# Side-chain recognition between a nanobody and a DUF551 protein

The target is a DUF551 domain-containing protein from Gammaproteobacteria.

Target sequence: MEWIKCSERLPEIRDDSVIVYFSHGSMDMVHIEDYFCDVPNGEDEHGNQLYIKPYEYRGITHWMDFPQSPTGE

Starting nanobody (VHH): QVQLQESGGGLVQAGGSLRLSCAASGSIRRRGAWTWYRQAPGKQREWVATMRPHGYTNYASSVEGRFTLSRDNAKNTVYLQMNSLKPEDTAVYYCNLYRMMIDYWGQGTQVTVSS

Predicted structure:
């Protein structure tokens, strides 16, 4: 298994979870929607809607898919 | 499907406080972003504050330091605590939830601040 840099490729948006690596050195399982979908981030001084993906402010730098389950999924 | 129900609007004197609520139906948990907008008669809708996933908040400069967003996940409800209210805060306040590129809107609640 190999870590994927968020700077290179993000997970496909789907109803599933991935393993993430935080820049401070920990790992966790997270649901893809919770970290990798655009959300509003206020407006700029001209009233334009700003967007951000939560992984950016949560310090996630890498992700990977779960290993194949022992039942051959 | 998500439905939003706003409450807590009313009449308050300048310098007073009011807490708006936006309750959501459905299973949204900590997903999406919650935004309050406001619109005074004859003016464009104005962004007020946004709560992003994991409790991160942004405020318009006109309300920062006076308004505070919070969330009660058990009730699927976001609150806008409005302190030190001014007559210029008078508007209809709208709750929005943005999730998966879809906007869900409340019906609005009137806030009137008398001088």
């Amino acid at each position: 298994m190999e870590w994927i840099k968020c700077s290179e490729r993000l997970p496909e948006i789907r109803d599933d979870s991935v393993i993430v690596y935080f820049s401070h050195g920990s790992m966790d399982m997270v649901h893809i929607e919770d970290y990798f979908c655009d959300v509003p981030n206020g407006e700029d001084e001209h009233g334009n809607q700003l967007y951000i993906k939560p992984y950016e402010y949560r310090g996630i730098t890498h992700w990977m898919d779960f290993p194949q389950s022992p039942t051959g999924e | 499907q998500v439905q939003l129900q706003e409450s807590g609007g009313g009449l308050v004197q300048a310098g007073g406080s009011l807490r708006l609520s936006c309750a959501a139906s459905g299973s949204i948990r900590r997903r999406g972003a919650w935004t309050w907008y406001r619109q005074a008669p004859g003016k464009q809708r104005e962004w007020v504050a946004t709560m992003r996933p994991h409790g991160y908040t942004n405020y318009a400069s006109s309300v920062e330091g006076r308004f505070t967003l919070s969330r009660d996940n058990a009730k699927n409800t976001v609150y806008l605590q409005m302190n030190s209210l001014k007559p210029e805060d008078t508007a209809v306040y709208y709750c929005n939830l943005y999730r998966m590129m879809i906007d869900y809107w409340g019906q609005g609640t009137q806030v009137t601040v008398s001088s």

The target site combines acidic residues (D15, E33, D34), a strand bearing V39, P40 and N41, and a helical patch containing P54, Y57 and R58. Numbering is sequential along each chain and follows no antibody scheme.

All structures and binding effects here are computed and would need experimental confirmation. Each variant alters the nanobody and is compared with the baseline, the best design so far.

## 1. R31→G, R52→Y, Y56→S, N58→L

Binder R31 forms salt bridges with target E33 and D34. In CDR2, R52 and N58 hydrogen-bond to target N41, while Y56 rests against target Y57 and R58. The calculation disfavors this variant. No reliable pose emerges, perhaps because several polar interactions are disturbed together.

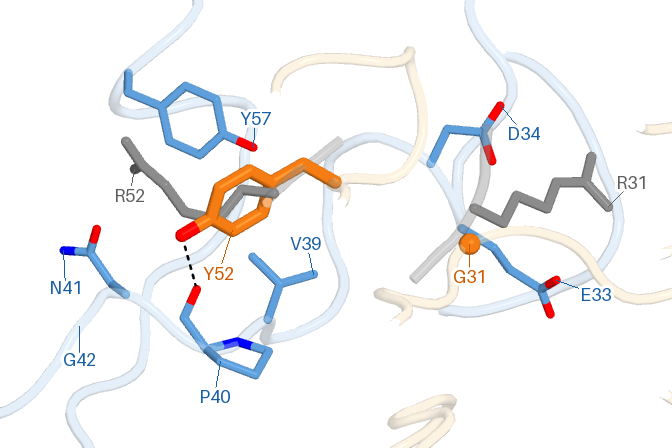
R52→Y and R31→G, with old side chains gray, new ones orange, and target residues, including E33, D34 and N41, blue. Dashes in these pictures mark polar contacts in a single prediction; only those that persist from model to model count as bonds in the text.

## 2. A33→P

A33, in CDR1, lies against target V39 and P40. Proline here is predicted to be harmful. The model cannot place the variant with confidence; the ring may crowd the target strand or distort the binder's backbone.

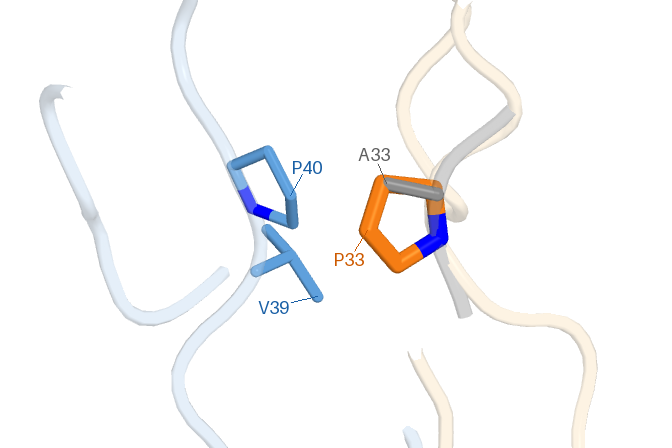
A33→P, overlaid on the baseline pose beside target V39 and P40.

## 3. R31→L, Y98→E

Binder R31 hydrogen-bonds to target H31 alongside its salt bridges, and Y98 in CDR3 contacts target P40 and Y51. The pair is expected to hurt, and leaves the pose uncertain. Removing a positive charge while adding a negative one plausibly suits this acidic site poorly.

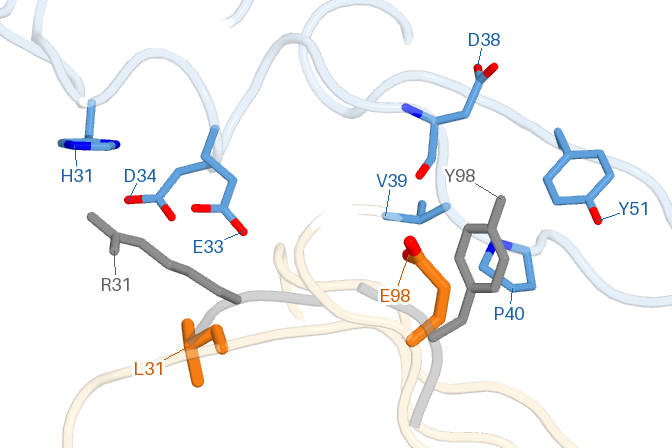
Y98→E and R31→L, overlaid on the baseline pose near target E33, D34, P40 and Y51.

## 4. P53→A

P53, in CDR2, touches target V39 and P54, and its backbone hydrogen-bonds to target Y57. By the model, the alanine variant is less likely to bind. Its contacts are unresolved, but proline may help shape this version of the loop.

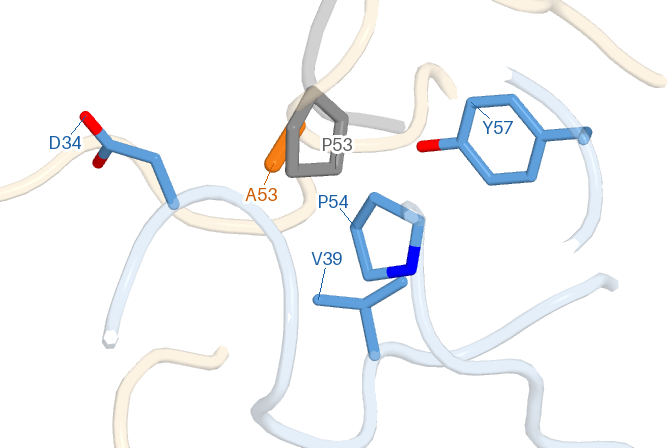
P53→A, overlaid on the baseline pose beside target V39, P54 and Y57.

## 5. R52→N, Y56→E

Binder R52 stretches across target V39, P40, N41, I52 and Y57, while binder Y56 covers target Y57 and R58. These substitutions are predicted to diminish binding. No dependable pose results; the smaller polar side chains may cover this largely nonpolar surface inadequately.

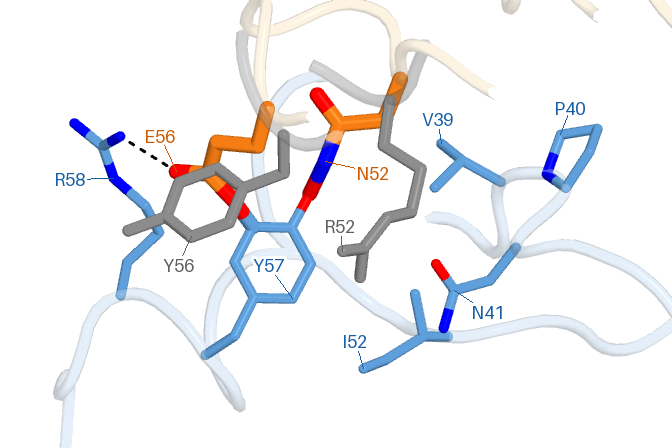
R52→N and Y56→E near target V39, N41, Y57 and R58.

## 6. H54→D

H54, in CDR2, hydrogen-bonds to the backbone of target D34 and touches target Y35 and R58. Aspartate is strongly favored by the calculation, and this variant becomes the baseline.

Binder D54 retains contact with target Y35, adds target P54, and engages target R58 through a salt bridge and a backbone hydrogen bond. Charge complementarity probably explains the gain, since a carboxylate offers arginine a partner that histidine cannot match. Elsewhere, binder R31 trades its salt bridge with target D34 for one with target D15.

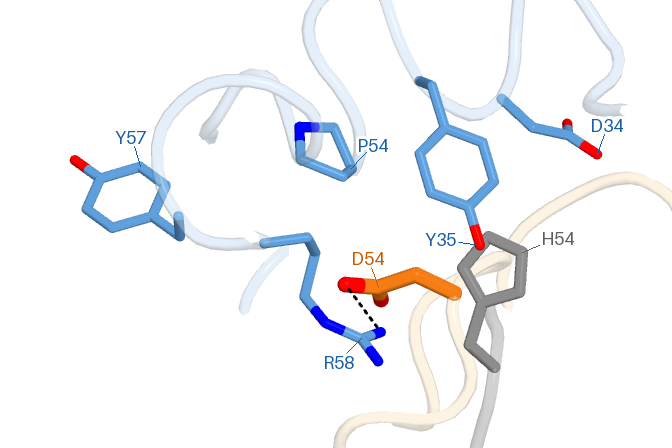
H54→D among target D34, Y35, P54 and R58.

## 7. G32→S

The backbone of G32, in CDR1, hydrogen-bonds to target D34. Serine is expected to hurt substantially, and no trustworthy pose is found. Glycine may permit a close approach or a backbone conformation that a side chain obstructs.

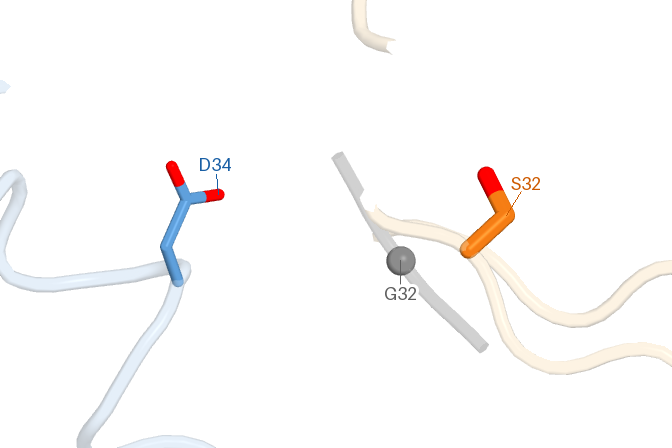
G32→S beside target D34.

## 8. R52→F, M101→Y

Binder R52 touches target V39 and I52 and hydrogen-bonds to target N41; M101, in CDR3, has no consistent partner. Together the substitutions are predicted to boost binding, and both enter the baseline.

The pose shifts. Binder F52 lies against target V39, N41, I52 and Y57, while binder Y101 reaches target C37 and D38, hydrogen-bonding to the latter's backbone. Aromatic packing may outweigh arginine's lost hydrogen bond, although the gain could equally come from CDR3.

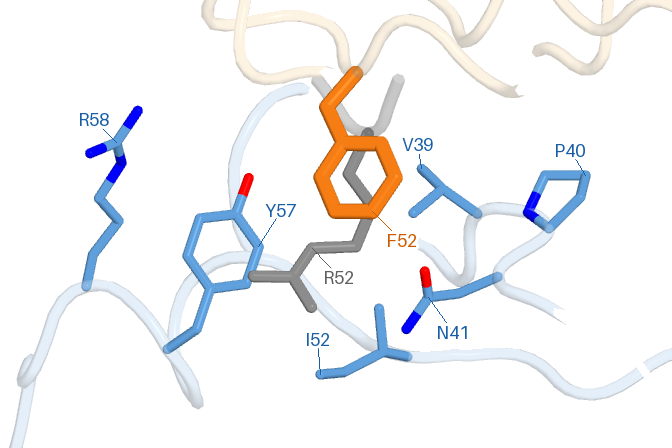
R52→F among target V39, N41, I52 and Y57.

## 9. R31→S, T35→D, Y56→I, Y98→H

Binder R31 pairs with target D34, and binder T35 grazes target P40. Binder Y56 contacts target Y57, and binder Y98 contacts target D38, P40 and Y51. The model rates this variant much less likely to bind. Its placement is uncertain; a more negative binder with less aromatic surface may complement the site poorly.

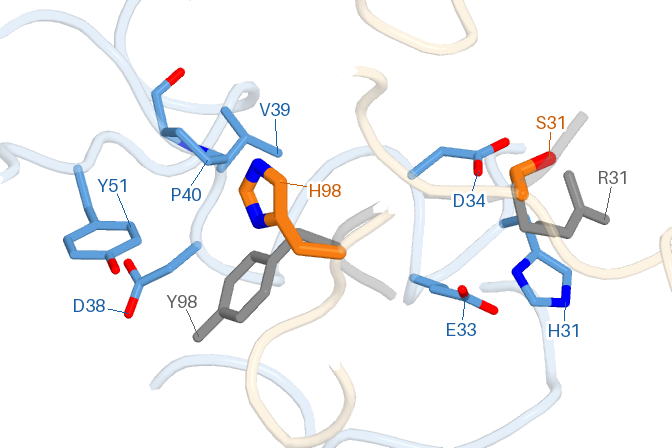
R31→S and Y98→H, overlaid on the baseline pose near target D34, D38, P40 and Y51.

## 10. F52→Y, D54→F, Y98→L, Y101→T

In CDR2, F52 covers the patch around target V39, and D54 bonds to target Y57 and R58. Both CDR3 tyrosines being replaced touch target D38. The combination is predicted to be harmful.

Binder Y52 hydrogen-bonds to the backbone of target P40, and binder F54 meets target D34 and Y35. In CDR3, L98 makes only glancing contacts and T101 touches target I13. These interactions may not repay the lost bonds to target R58, Y57 and D38.

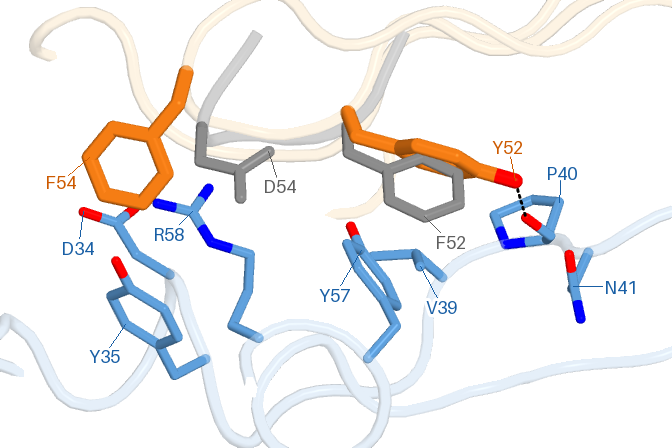
F52→Y and D54→F near target D34, Y35, P40 and R58.

## 11. F52→Y, D54→L, N58→Q, M100→H

Binder F52 and N58 both meet target N41, binder D54 pairs with target R58, and binder M100 touches target I13 and E33. The calculation strongly disfavors this set. Leucine cannot preserve the salt bridge, but without a credible pose the cause remains open.

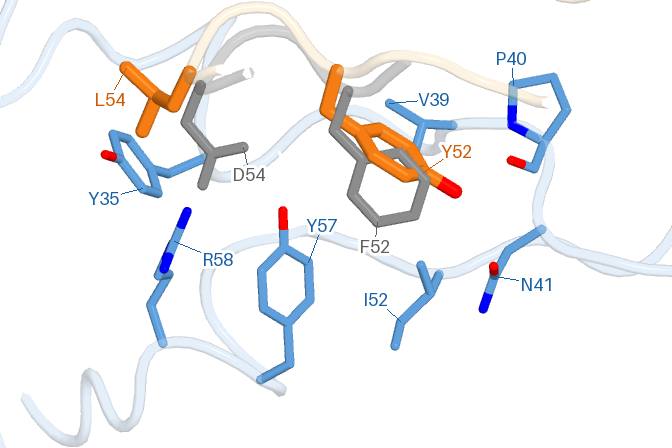
F52→Y and D54→L, overlaid on the baseline pose near target V39, N41, Y57 and R58.

## 12. G32→H, Y98→D

Binder G32 now brushes target E33, while binder Y98 rests on target D38, P40 and Y51. Replacing both is expected to hurt.

Binder H32 finds no lasting partner, and binder D98 only skims target P40. Binder R31 and Y101 also lose packing, suggesting that both loops are disturbed, perhaps by bulk at position 32 or negative charge near target D38.

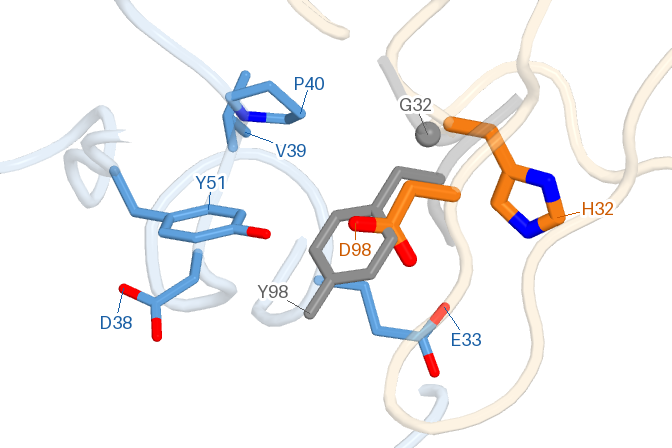
Y98→D and G32→H near target E33, D38, P40 and Y51.

## 13. F52→Y, P53→Y, D54→A, Y98→K

Binder F52 and P53 share target V39, binder D54 pairs with target R58, and binder Y98 lies over target P40. The substitutions are predicted to be harmless but bring no clear gain, so the baseline stands.

Binder Y52 contacts target V39 and P54, and binder Y53 contacts target D34 and Y35. Binder A54 has no stable partner, while binder K98 lightly touches target E33 and D38. New packing and a more positive charge may offset the missing salt bridge.

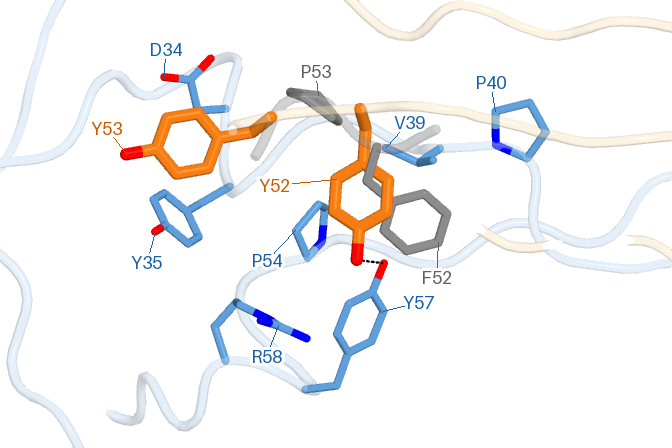
F52→Y and P53→Y near target D34, Y35, V39 and P54.

## 14. D54→W, Y98→F

Binder D54 bonds to target Y57 and R58, and binder Y98 touches target D38, P40 and Y51. This pair is predicted to diminish binding sharply.

Binder W54 spreads over target Y35, I52, P54, Y57 and R58, while binder F98 keeps target P40 and Y51. The broad packing apparently cannot compensate for the lost polar bonds and the reduced contact of framework residues Y37 and W47, though neither substitution is tested alone.

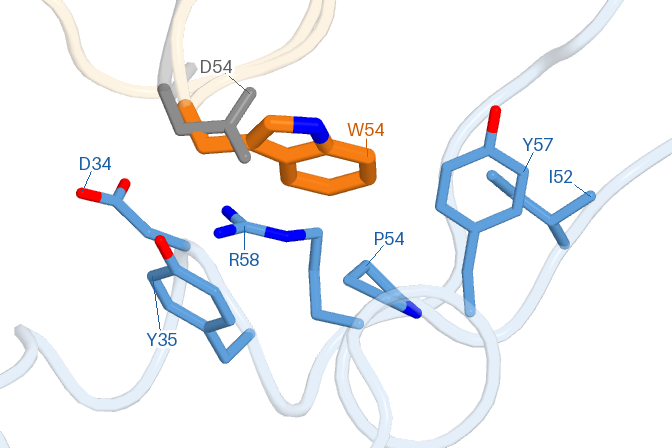
D54→W among target Y35, I52, P54, Y57 and R58.

## 15. W34→M, P53→A, Y98→V, M100→L

Binder W34 makes no persistent target contact, and binder P53 touches target D34 and V39. In CDR3, Y98 meets target D38, P40 and Y51, and M100 meets target I13 and E33. The set is predicted to be helpful and becomes the baseline.

Binder L100 lies against target R14, D15 and E33, with a backbone hydrogen bond to the last. Binder A53 keeps target D34, binder V98 merely brushes target E33, and binder M34 remains unengaged. In CDR1, R30 takes over from R31 against target H31 and forms a salt bridge with target D34.

The gain may reflect this reseating of both loops, but no single substitution can be credited. P53→A was disfavored alone in variant 4, so its cost is either outweighed here or dependent on its neighbors.

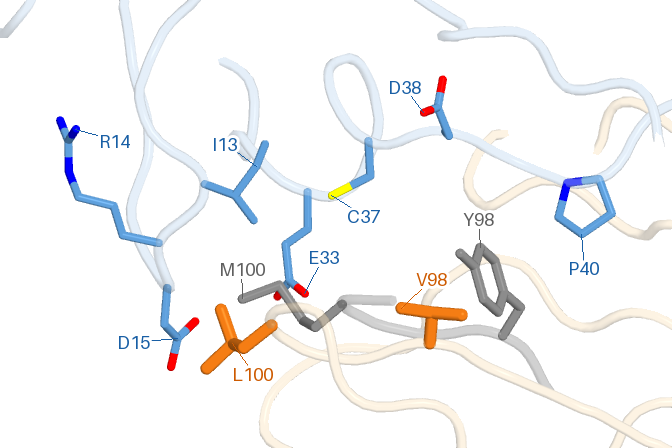
M100→L and Y98→V near target R14, D15, E33 and P40.

## 16. F52→L, Y56→L

Binder F52 contacts target V39, N41, I52, P54 and Y57, and binder Y56 also leans on target Y57. The leucine variant is less likely to bind, by the model.

Binder L52 retains only target V39 and P54, binder L56 scarcely reaches target R58, and binder D54 loses its hydrogen bond to target Y57. Flat aromatic rings probably span this patch better than branched side chains.

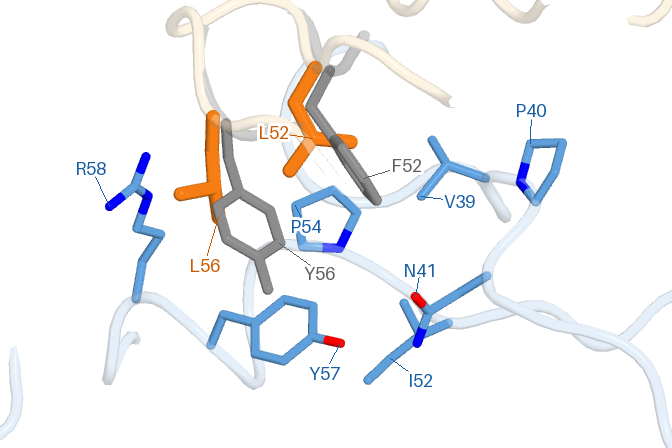
F52→L and Y56→L near target V39, P54, Y57 and R58.

## What the target wants from a binder

Variant 15 is the best design overall, and the calculation strongly favors it over the start. It carries W34→M, R52→F, P53→A, H54→D, Y98→V, M100→L and M101→Y.

Final sequence: QVQLQESGGGLVQAGGSLRLSCAASGSIRRRGAMTWYRQAPGKQREWVATMFADGYTNYASSVEGRFTLSRDNAKNTVYLQMNSLKPEDTAVYYCNLVRLYIDYWGQGTQVTVSS

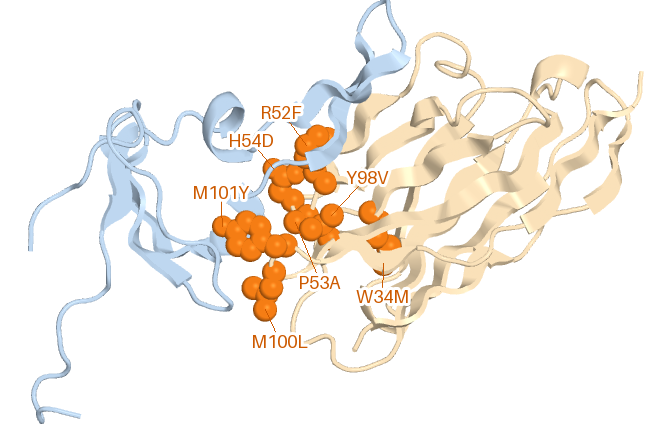
The whole final complex, with the target pale blue, the binder pale orange, and side chains that differ from the start as orange spheres.

The predictions most clearly favor aspartate at binder position 54, facing target R58, the only gain traced to one substitution. They also favor aromatic rings at binder positions 52 and 56, covering the surface around target V39 and Y57. Binder W47, T50 and N58 support the modelled interface along the target strand from P40 to E43.

Opposite target D15, E33 and D34, the favored design supplies arginines, at binder positions 29, 30 and 99. Leucine at 100 and tyrosine at 101 meet the target loop from I13 to D15, although both arrive in combination with other changes.

The predictions argue against replacing binder G32, putting proline at 33, or removing both aromatic rings at 52 and 56. Variants with an acid at 98 or a bulky hydrophobic residue at 54 are also consistently disfavored, though always alongside other substitutions.